Mutations in a minibinder designed against a Pseudomonas transcriptional regulator

The target is a helix-turn-helix transcriptional regulator from Pseudomonas.

Target sequence: MHQPQSASSGQSTYLQPDAQTKENPLNAIKLTPKEREVLAWGAQGKTSWEIALILKCTESGVNFHFSNIRLKFGVSSRSAALIKATALGLVTPF

Starting minibinder sequence: SPELFLEIVEKIGSDDPALVFEPDEDGYPFFEKKGFRIGVEVREDGIVTEAYVINVKTNEELELKNVPMEEAIKEILKLLQ

A model of the two together, with the target as the first chain:
């Protein structure tokens, strides 16, 4: 079976210290560690260029992660993804 | 390099070539194969500066940085096994 790091490796519970209303995403949306970082900075109002500087990757890479996030949330815009993530308690916006 | 990106797609094989590309405003060239989403940025000199390969079922992610495109293709094909 694959890689051990994929097991509960989401480590998601560690990387989410604050707003944790164990809500209810019954079909828990599974985000990779990078996707969670990108989404969290987006919720803080950072642009893809700024996120790329923070995470030391390319702006195109940040955009790729947002496209995957949109697919996973079933939405067609970054704004809709951020609104949904906020409603689900996955991020805390500024 | 659009040309080298398409060469990578041809060598790896996309599940639907009509869906290969092209960014809208969030644009990142990517394609899909066997449930993986594969985004690649390659320079004209053949260096893949960045690639992400994400298995949408397992959430496994492979990151490649600053490798020759031939090596990137090998690593991606190995993962697709």
């Amino acid at each position: 079976m694959h890689q051990p790091q994929s097991a509960s490796s989401g480590q998601s519970t560690y990387l989410q210290p604050d707003a944790q209303t164990k809500e209810n995403p019954l079909n828990a949306i599974k985000l990779t560690p990078k996707e969670r970082e990108v989404l969290a900075w987006g919720a803080q109002g950072k642009t893809s260029w700024e996120i790329a500087l923070i995470l030391k990757c390319t702006e195109s890479g940040v955009n790729f992660h947002f496209s995957n996030i949109r697919l996973k949330f079933g939405v067609s815009s970054r704004s809709a993804a951020l609104i949904k993530a906020t409603a689900l308690g996955l991020v805390t916006p500024f | 390099s659009p040309e080298l990106f398409l060469e990578i797609v041809e060598k790896i094989g996309s599940d639907d070539p009509a869906l290969v590309f092209e960014p809208d405003e969030d644009g990142y060239p990517f394609f899909e194969k066997k449930g993986f989403r594969i985004g690649v940025e390659v320079r004209e000199d053949g260096i893949v500066t960045e690639a992400y390969v994400i298995n949408v079922k397992t959430n496994e992610e492979l990151e490649l940085k600053n490798v020759p495109m031939e090596e990137a293709i090998k690593e991606i094909l190995k993962l697709l096994q």

All structures described here, and every gain or loss in binding, are computed estimates rather than measurements.

1. The binder mutations D26A, E50K and Y52M together reduce predicted binding relative to the starting design, which serves as the initial reference. In that design, binder Asp26 forms salt bridges with target Arg70 and Arg78, binder Glu50 hydrogen-bonds to target Thr58, and binder Tyr52 lies against target Gly61, Phe64 and His65. The candidate cannot be placed reliably on the target, and the effects of removing a charge, reversing another and losing an aromatic ring cannot be separated.

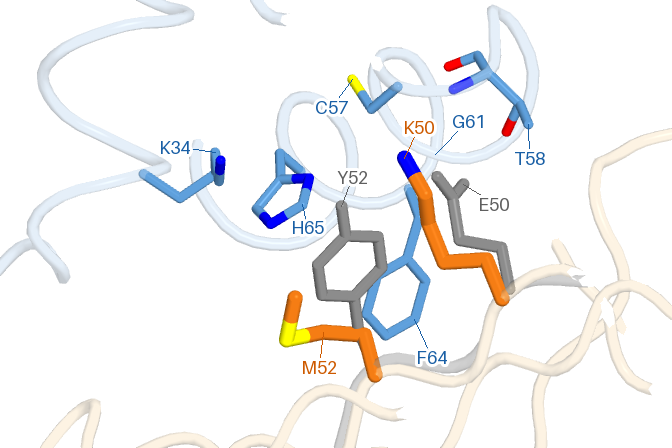
Y52M and E50K overlaid on the reference pose, with old side chains in gray, new ones in orange, and target Cys57, Thr58, Phe64 and His65 in blue. Dashes in these pictures mark polar contacts in a single prediction; the text follows the consensus of the predictions, so the two can differ.

2. R37S, in the binder's second strand, is disfavored by the calculation. Arg37 extends along target Phe64 and Leu71 and hydrogen-bonds to Ser67 and Asn68 of the same helix. Serine is probably too short to span this surface, although the candidate yields no dependable model of the complex.

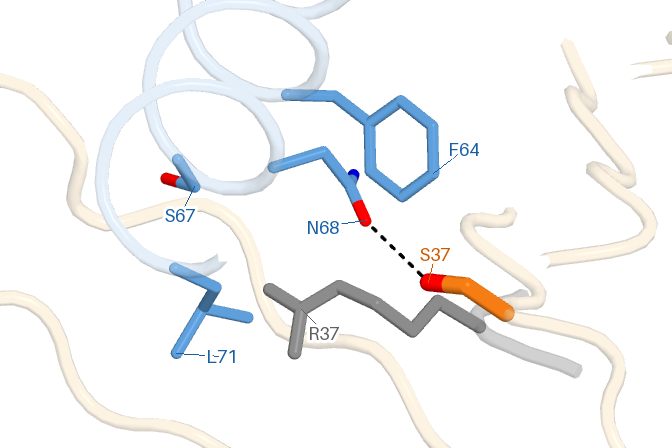
R37S with target Phe64, Ser67, Asn68 and Leu71.

3. With Y52A, N59L and K65D, predicted affinity decreases. Besides removing the Tyr52 ring, the mutations replace binder Asn59, which hydrogen-bonds to target Lys72 and the backbone of Lys30 and Leu31, and binder Lys65, which bonds to the backbone of target Lys56. Neither leucine nor aspartate is a suitable side-chain donor, but the binding mode is uncertain and no single mutation can be blamed.

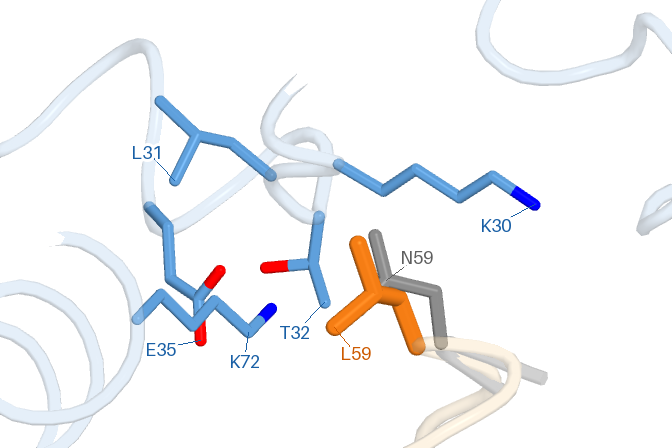
N59L overlaid on the reference pose, with target Lys30, Leu31, Thr32 and Lys72.

4. Y28S, in a binder loop, improves predicted binding and is carried into the reference. Tyr28 rests against target Ser60 and Phe64, whereas Ser28 hydrogen-bonds to the side chain and backbone of Ser60 and touches target Asn63. A small polar residue appears to suit this end of the target helix. Elsewhere, binder Val56 gains contact with target Leu71 and Lys72, while binder Glu61 loses its hydrogen bonds to target Thr32 and His65.

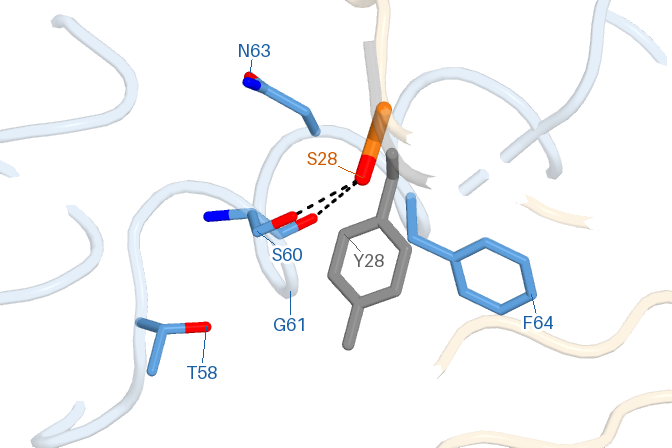
Y28S with target Ser60, Asn63 and Phe64.

5. Combining Y52F, N59G and E61D is predicted to be very harmful. These mutations remove the hydroxyl of binder Tyr52, delete the Asn59 amide that bonds to target Lys30 and Lys72, and shorten the acidic side chain next to target Thr32. Two of the changes are conservative, yet no reliable complex emerges, and their individual costs are unknown.

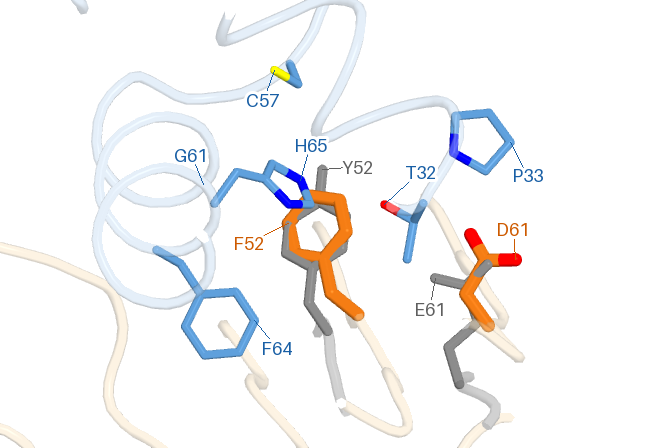
Y52F and E61D with target Thr32, Gly61, Phe64 and His65.

6. F30S, in the binder's first strand, increases predicted affinity, and this candidate becomes the reference. Both side chains contact target Phe64, so the local contacts do not explain the gain. The smaller residue may let its neighbors settle differently: binder Ser28 now reaches Phe64, and binder Glu41 and Glu61 gain hydrogen bonds to target Ser60 and Thr32, respectively. In exchange, Ser28 loses a hydrogen bond to Ser60, and binder Val56 leaves target Leu71 and Lys72.

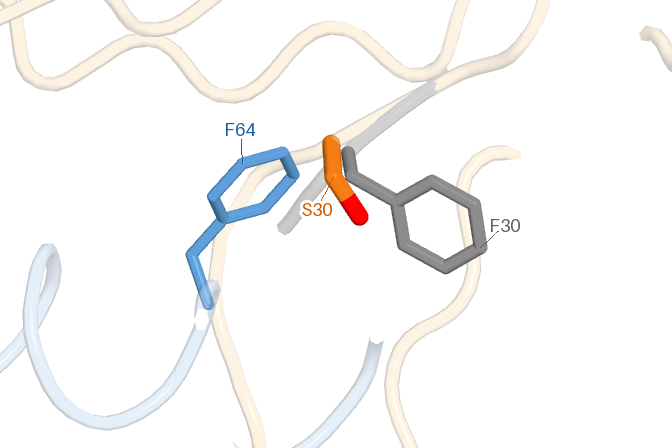
F30S with target Phe64, the previous binder being overlaid on the new pose.

7. Y52P, in the binder's third strand, reduces predicted binding. Proline keeps contact with target Phe64 but does not reach Gly61 or His65 as tyrosine does. The loss of this broad surface is a plausible cause, and proline, which lacks a backbone amide hydrogen, may also disturb the sheet.

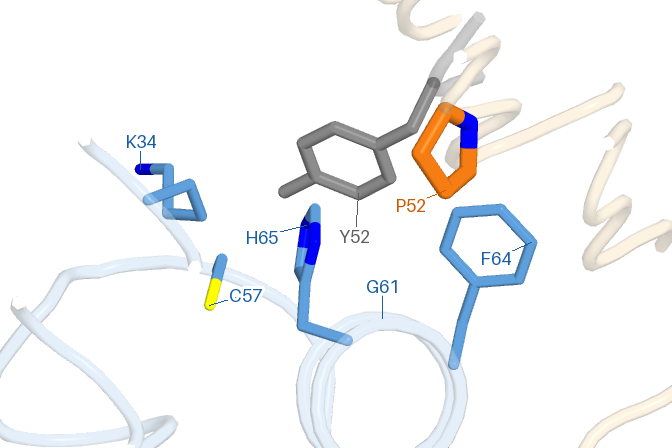
Y52P with target Gly61, Phe64 and His65.

8. S28F is disfavored by the calculation. Binder Ser28 touches target Asn63 and Phe64, while phenylalanine covers Ser60, Gly61 and Phe64. At the same time, binder Glu50 loses contact with target Cys57, and binder Tyr52 with target Gly61. Together with Y28S, this suggests that an aromatic ring in this loop fits the surrounding interface less well than serine.

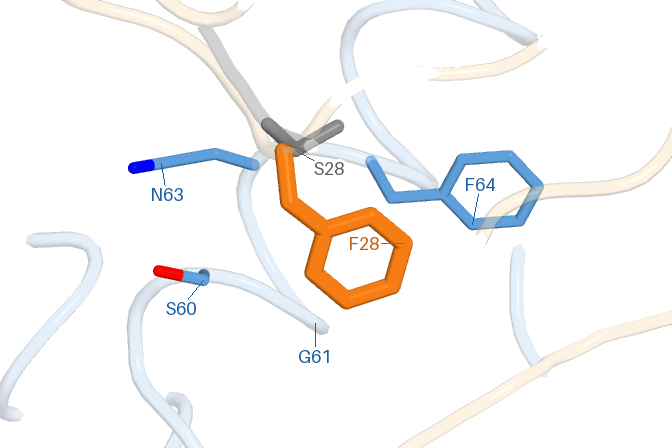
S28F with target Ser60, Gly61, Asn63 and Phe64.

9. When E61Q and K65I are introduced together, predicted affinity decreases sharply. In the reference, binder Glu61 hydrogen-bonds to target Thr32 and His65, and binder Lys65 to the backbone of target Lys56. Both charges disappear, and the isoleucine side chain cannot donate a hydrogen bond. The candidate's position on the target is too uncertain to show which change matters more.

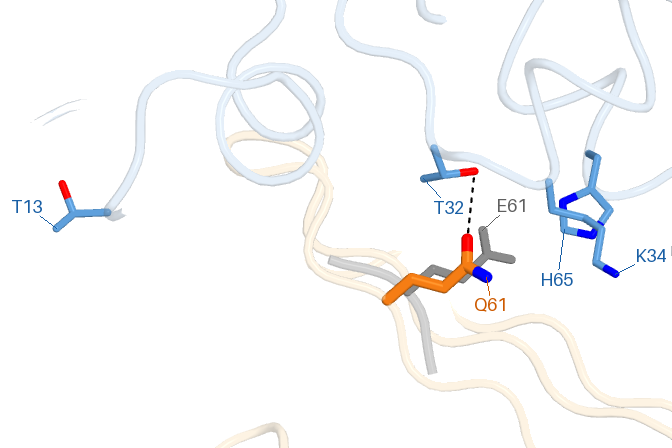
E61Q with target Thr32, Lys34 and His65.

10. I38V and G39F, adjacent in the binder's second strand, are favored by the calculation, and both enter the reference. Residue 38 only grazes target Phe64 in either form. Gly39 is similarly marginal, but Phe39 lies across target Ser60, Gly61 and Phe64. Because Gly61 has no side chain, the helix plausibly offers room for a ring beside Phe64. The contacts thus point to G39F, although it is not tested alone. Binder Val56 also gains contact with target Asn68 and Lys72, while binder Glu41 loses its bond to target Ser60.

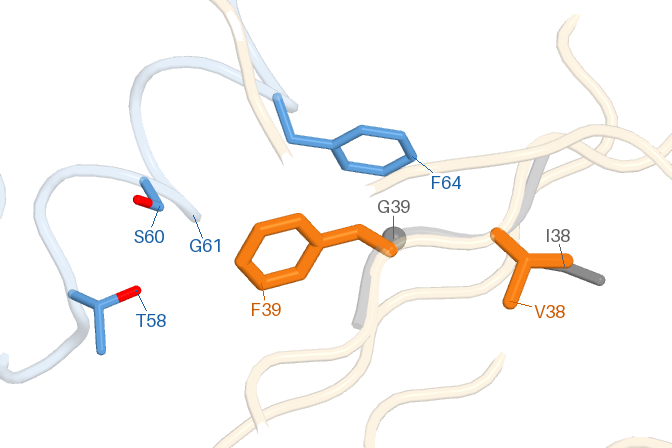
G39F and I38V with target Thr58, Ser60, Gly61 and Phe64.

11. S30F, E50R and Y52S together greatly reduce predicted binding. Binder residue 30 still touches target Phe64, but Arg50 lacks the hydrogen bonds that glutamate makes to target Thr58 and only brushes Lys56 and Cys57. Binder Ser52 keeps Phe64 while losing target Gly61 and His65, and binder Lys65 releases the Lys56 backbone. The losses along the third strand offer a likely, though combined, explanation.

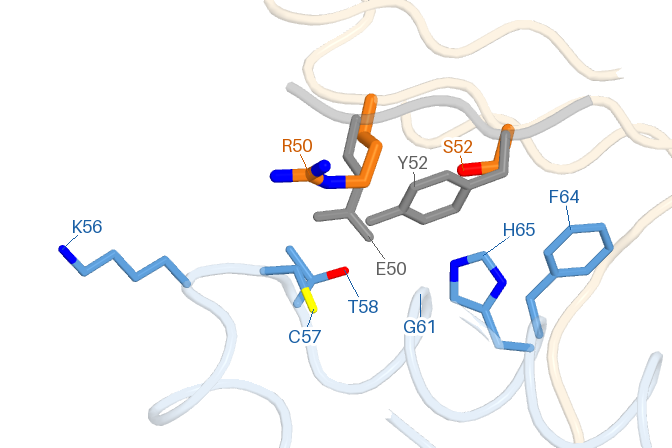
E50R and Y52S with target Lys56, Cys57, Thr58, Phe64 and His65.

12. N59G, in the binder's fourth strand, is predicted to be harmful on its own. Asn59 hydrogen-bonds to the backbone of target Lys30 and to Lys72, linking a target loop and helix. Glycine makes no persistent contact, which suggests that this polar bridge contributes to the modelled affinity.

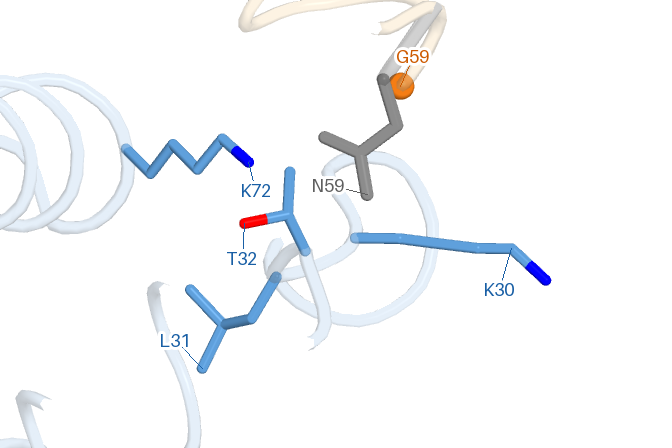
N59G with target Lys30, Leu31, Thr32 and Lys72.

13. With R37K, predicted affinity decreases markedly. Lysine preserves the charge and the contact with target Phe64, but loses target Leu71 and the hydrogen bonds to Ser67 and Asn68. Binder Tyr52 and Val56 also lose contacts. Positive charge alone therefore seems insufficient, and the site probably depends on the broad, flat guanidinium group of arginine, which can donate hydrogen bonds in several directions.

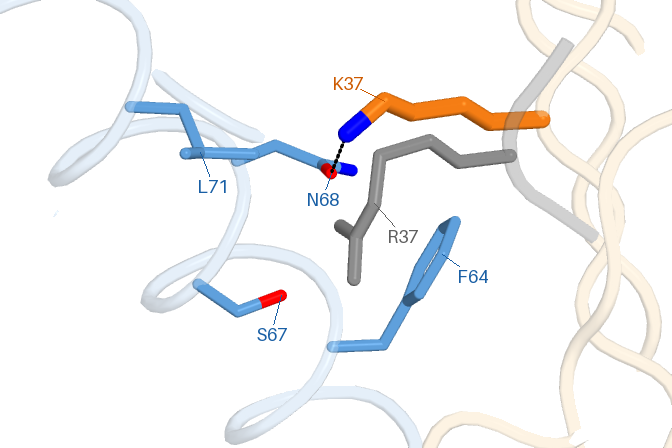
R37K with target Phe64, Ser67, Asn68 and Leu71.

14. N59F is strongly disfavored by the calculation. The ring lies against target Lys30 and Lys72 but cannot reproduce the hydrogen bonds that asparagine makes to them. Binder Val56 also parts from target Asn68 and Lys72, and binder Tyr52 from target Gly61. Since both glycine and phenylalanine fall short, the position appears to need a polar group rather than simply more or less bulk.

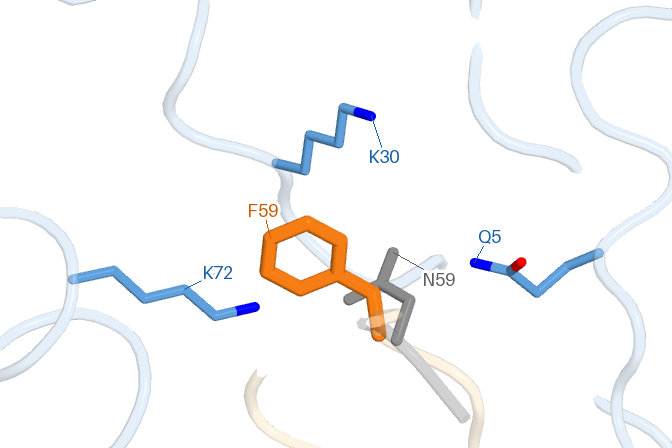
N59F with target Lys30 and Lys72, the previous binder being overlaid on the new pose.

15. R37P reduces predicted binding. Like lysine, proline retains only target Phe64, giving up Leu71 and the bonds to Ser67 and Asn68. New hydrogen bonds from binder Asn59 and Glu61, to the target Leu31 backbone and Thr32 respectively, apparently do not compensate. The contacts do not explain why proline costs less than lysine.

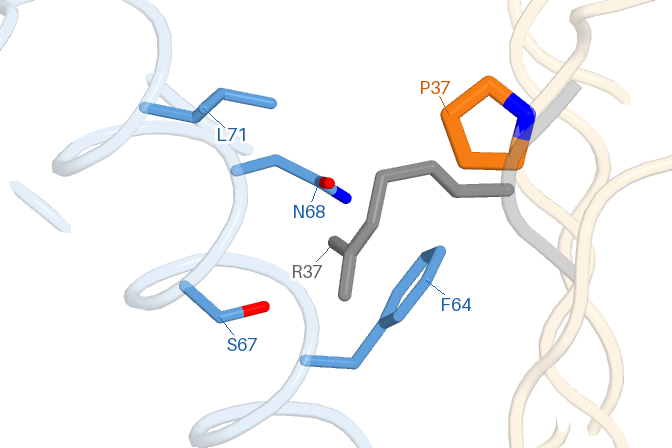
R37P with target Phe64, Ser67, Asn68 and Leu71.

16. E50A, in the binder's third strand, causes a large decrease in predicted affinity. Glu50 sits against target Cys57 and hydrogen-bonds to both the backbone and side chain of Thr58, which alanine scarcely reaches. Binder Glu41 picks up a bond to Thr58 without offsetting the loss. A carboxylate at position 50 seems particularly well placed to hold this target loop.

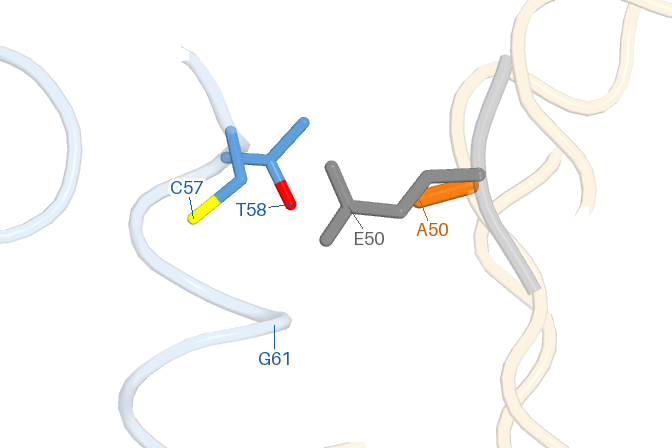
E50A with target Cys57, Thr58 and Gly61.

17. V38I, T49I and I54T are jointly predicted to be helpful, and all are retained. Restored Ile38 stays at the margin of target Phe64. Binder Thr49 has no lasting contact, whereas Ile49 meets target Thr58, perhaps favoring its methyl group. Binder Thr54 only skims target Thr32 and Phe64, against which Ile54 rests. Binder Glu41 and Asn59 gain hydrogen bonds to target Thr58 and the Leu31 backbone, respectively, while binder Tyr52 loses target Gly61. Closer packing around Thr58 may explain the gain, but no mutation is isolated.

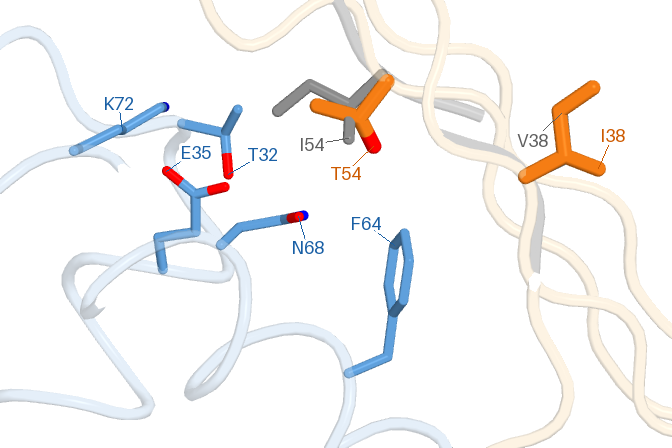
I54T and V38I with target Thr32, Glu35, Phe64 and Asn68.

Candidate 17 is the best design overall, with a confidently modelled interface and predicted binding far better than that of the starting design. Its net mutations are Y28S, F30S, G39F, T49I and I54T.

Final minibinder sequence: SPELFLEIVEKIGSDDPALVFEPDEDGSPSFEKKGFRIFVEVREDGIVIEAYVTNVKTNEELELKNVPMEEAIKEILKLLQ

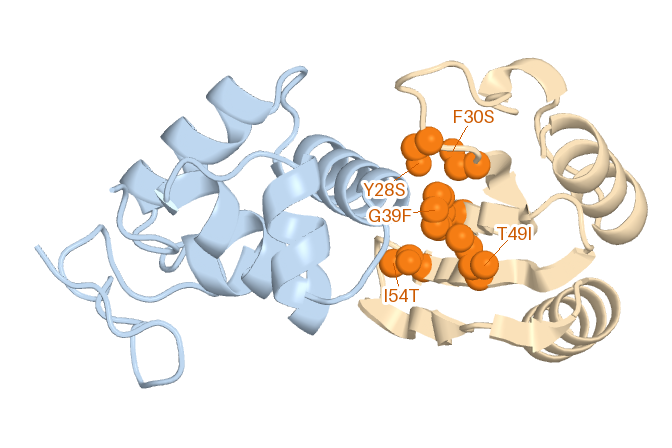
The final complex, with the target in pale blue, the binder in pale orange, and side chains that differ from the start as orange spheres.

The predictions favor a binder sheet that covers the target helix around Phe64 and is held by hydrogen bonds on either side. Single mutations support arginine at binder position 37 for target Ser67 and Asn68, glutamate at 50 for target Thr58, tyrosine at 52 for target Phe64 and His65, and asparagine at 59 for target Lys72 and the backbone around Leu31. Evidence from combined mutations, which is less direct, favors phenylalanine at binder position 39 over target Gly61, isoleucine at 49 beside target Thr58, and keeping binder Glu61 and Lys65.

Aromatic bulk is favored only in certain places, since serine is preferred to the rings tried at binder positions 28 and 30. The predictions also argue against lysine, serine or proline at 37, alanine at 50, proline at 52, and glycine or phenylalanine at 59. At the polar anchors, they favor preserving the specific hydrogen-bonding group over merely keeping a charge or filling the space.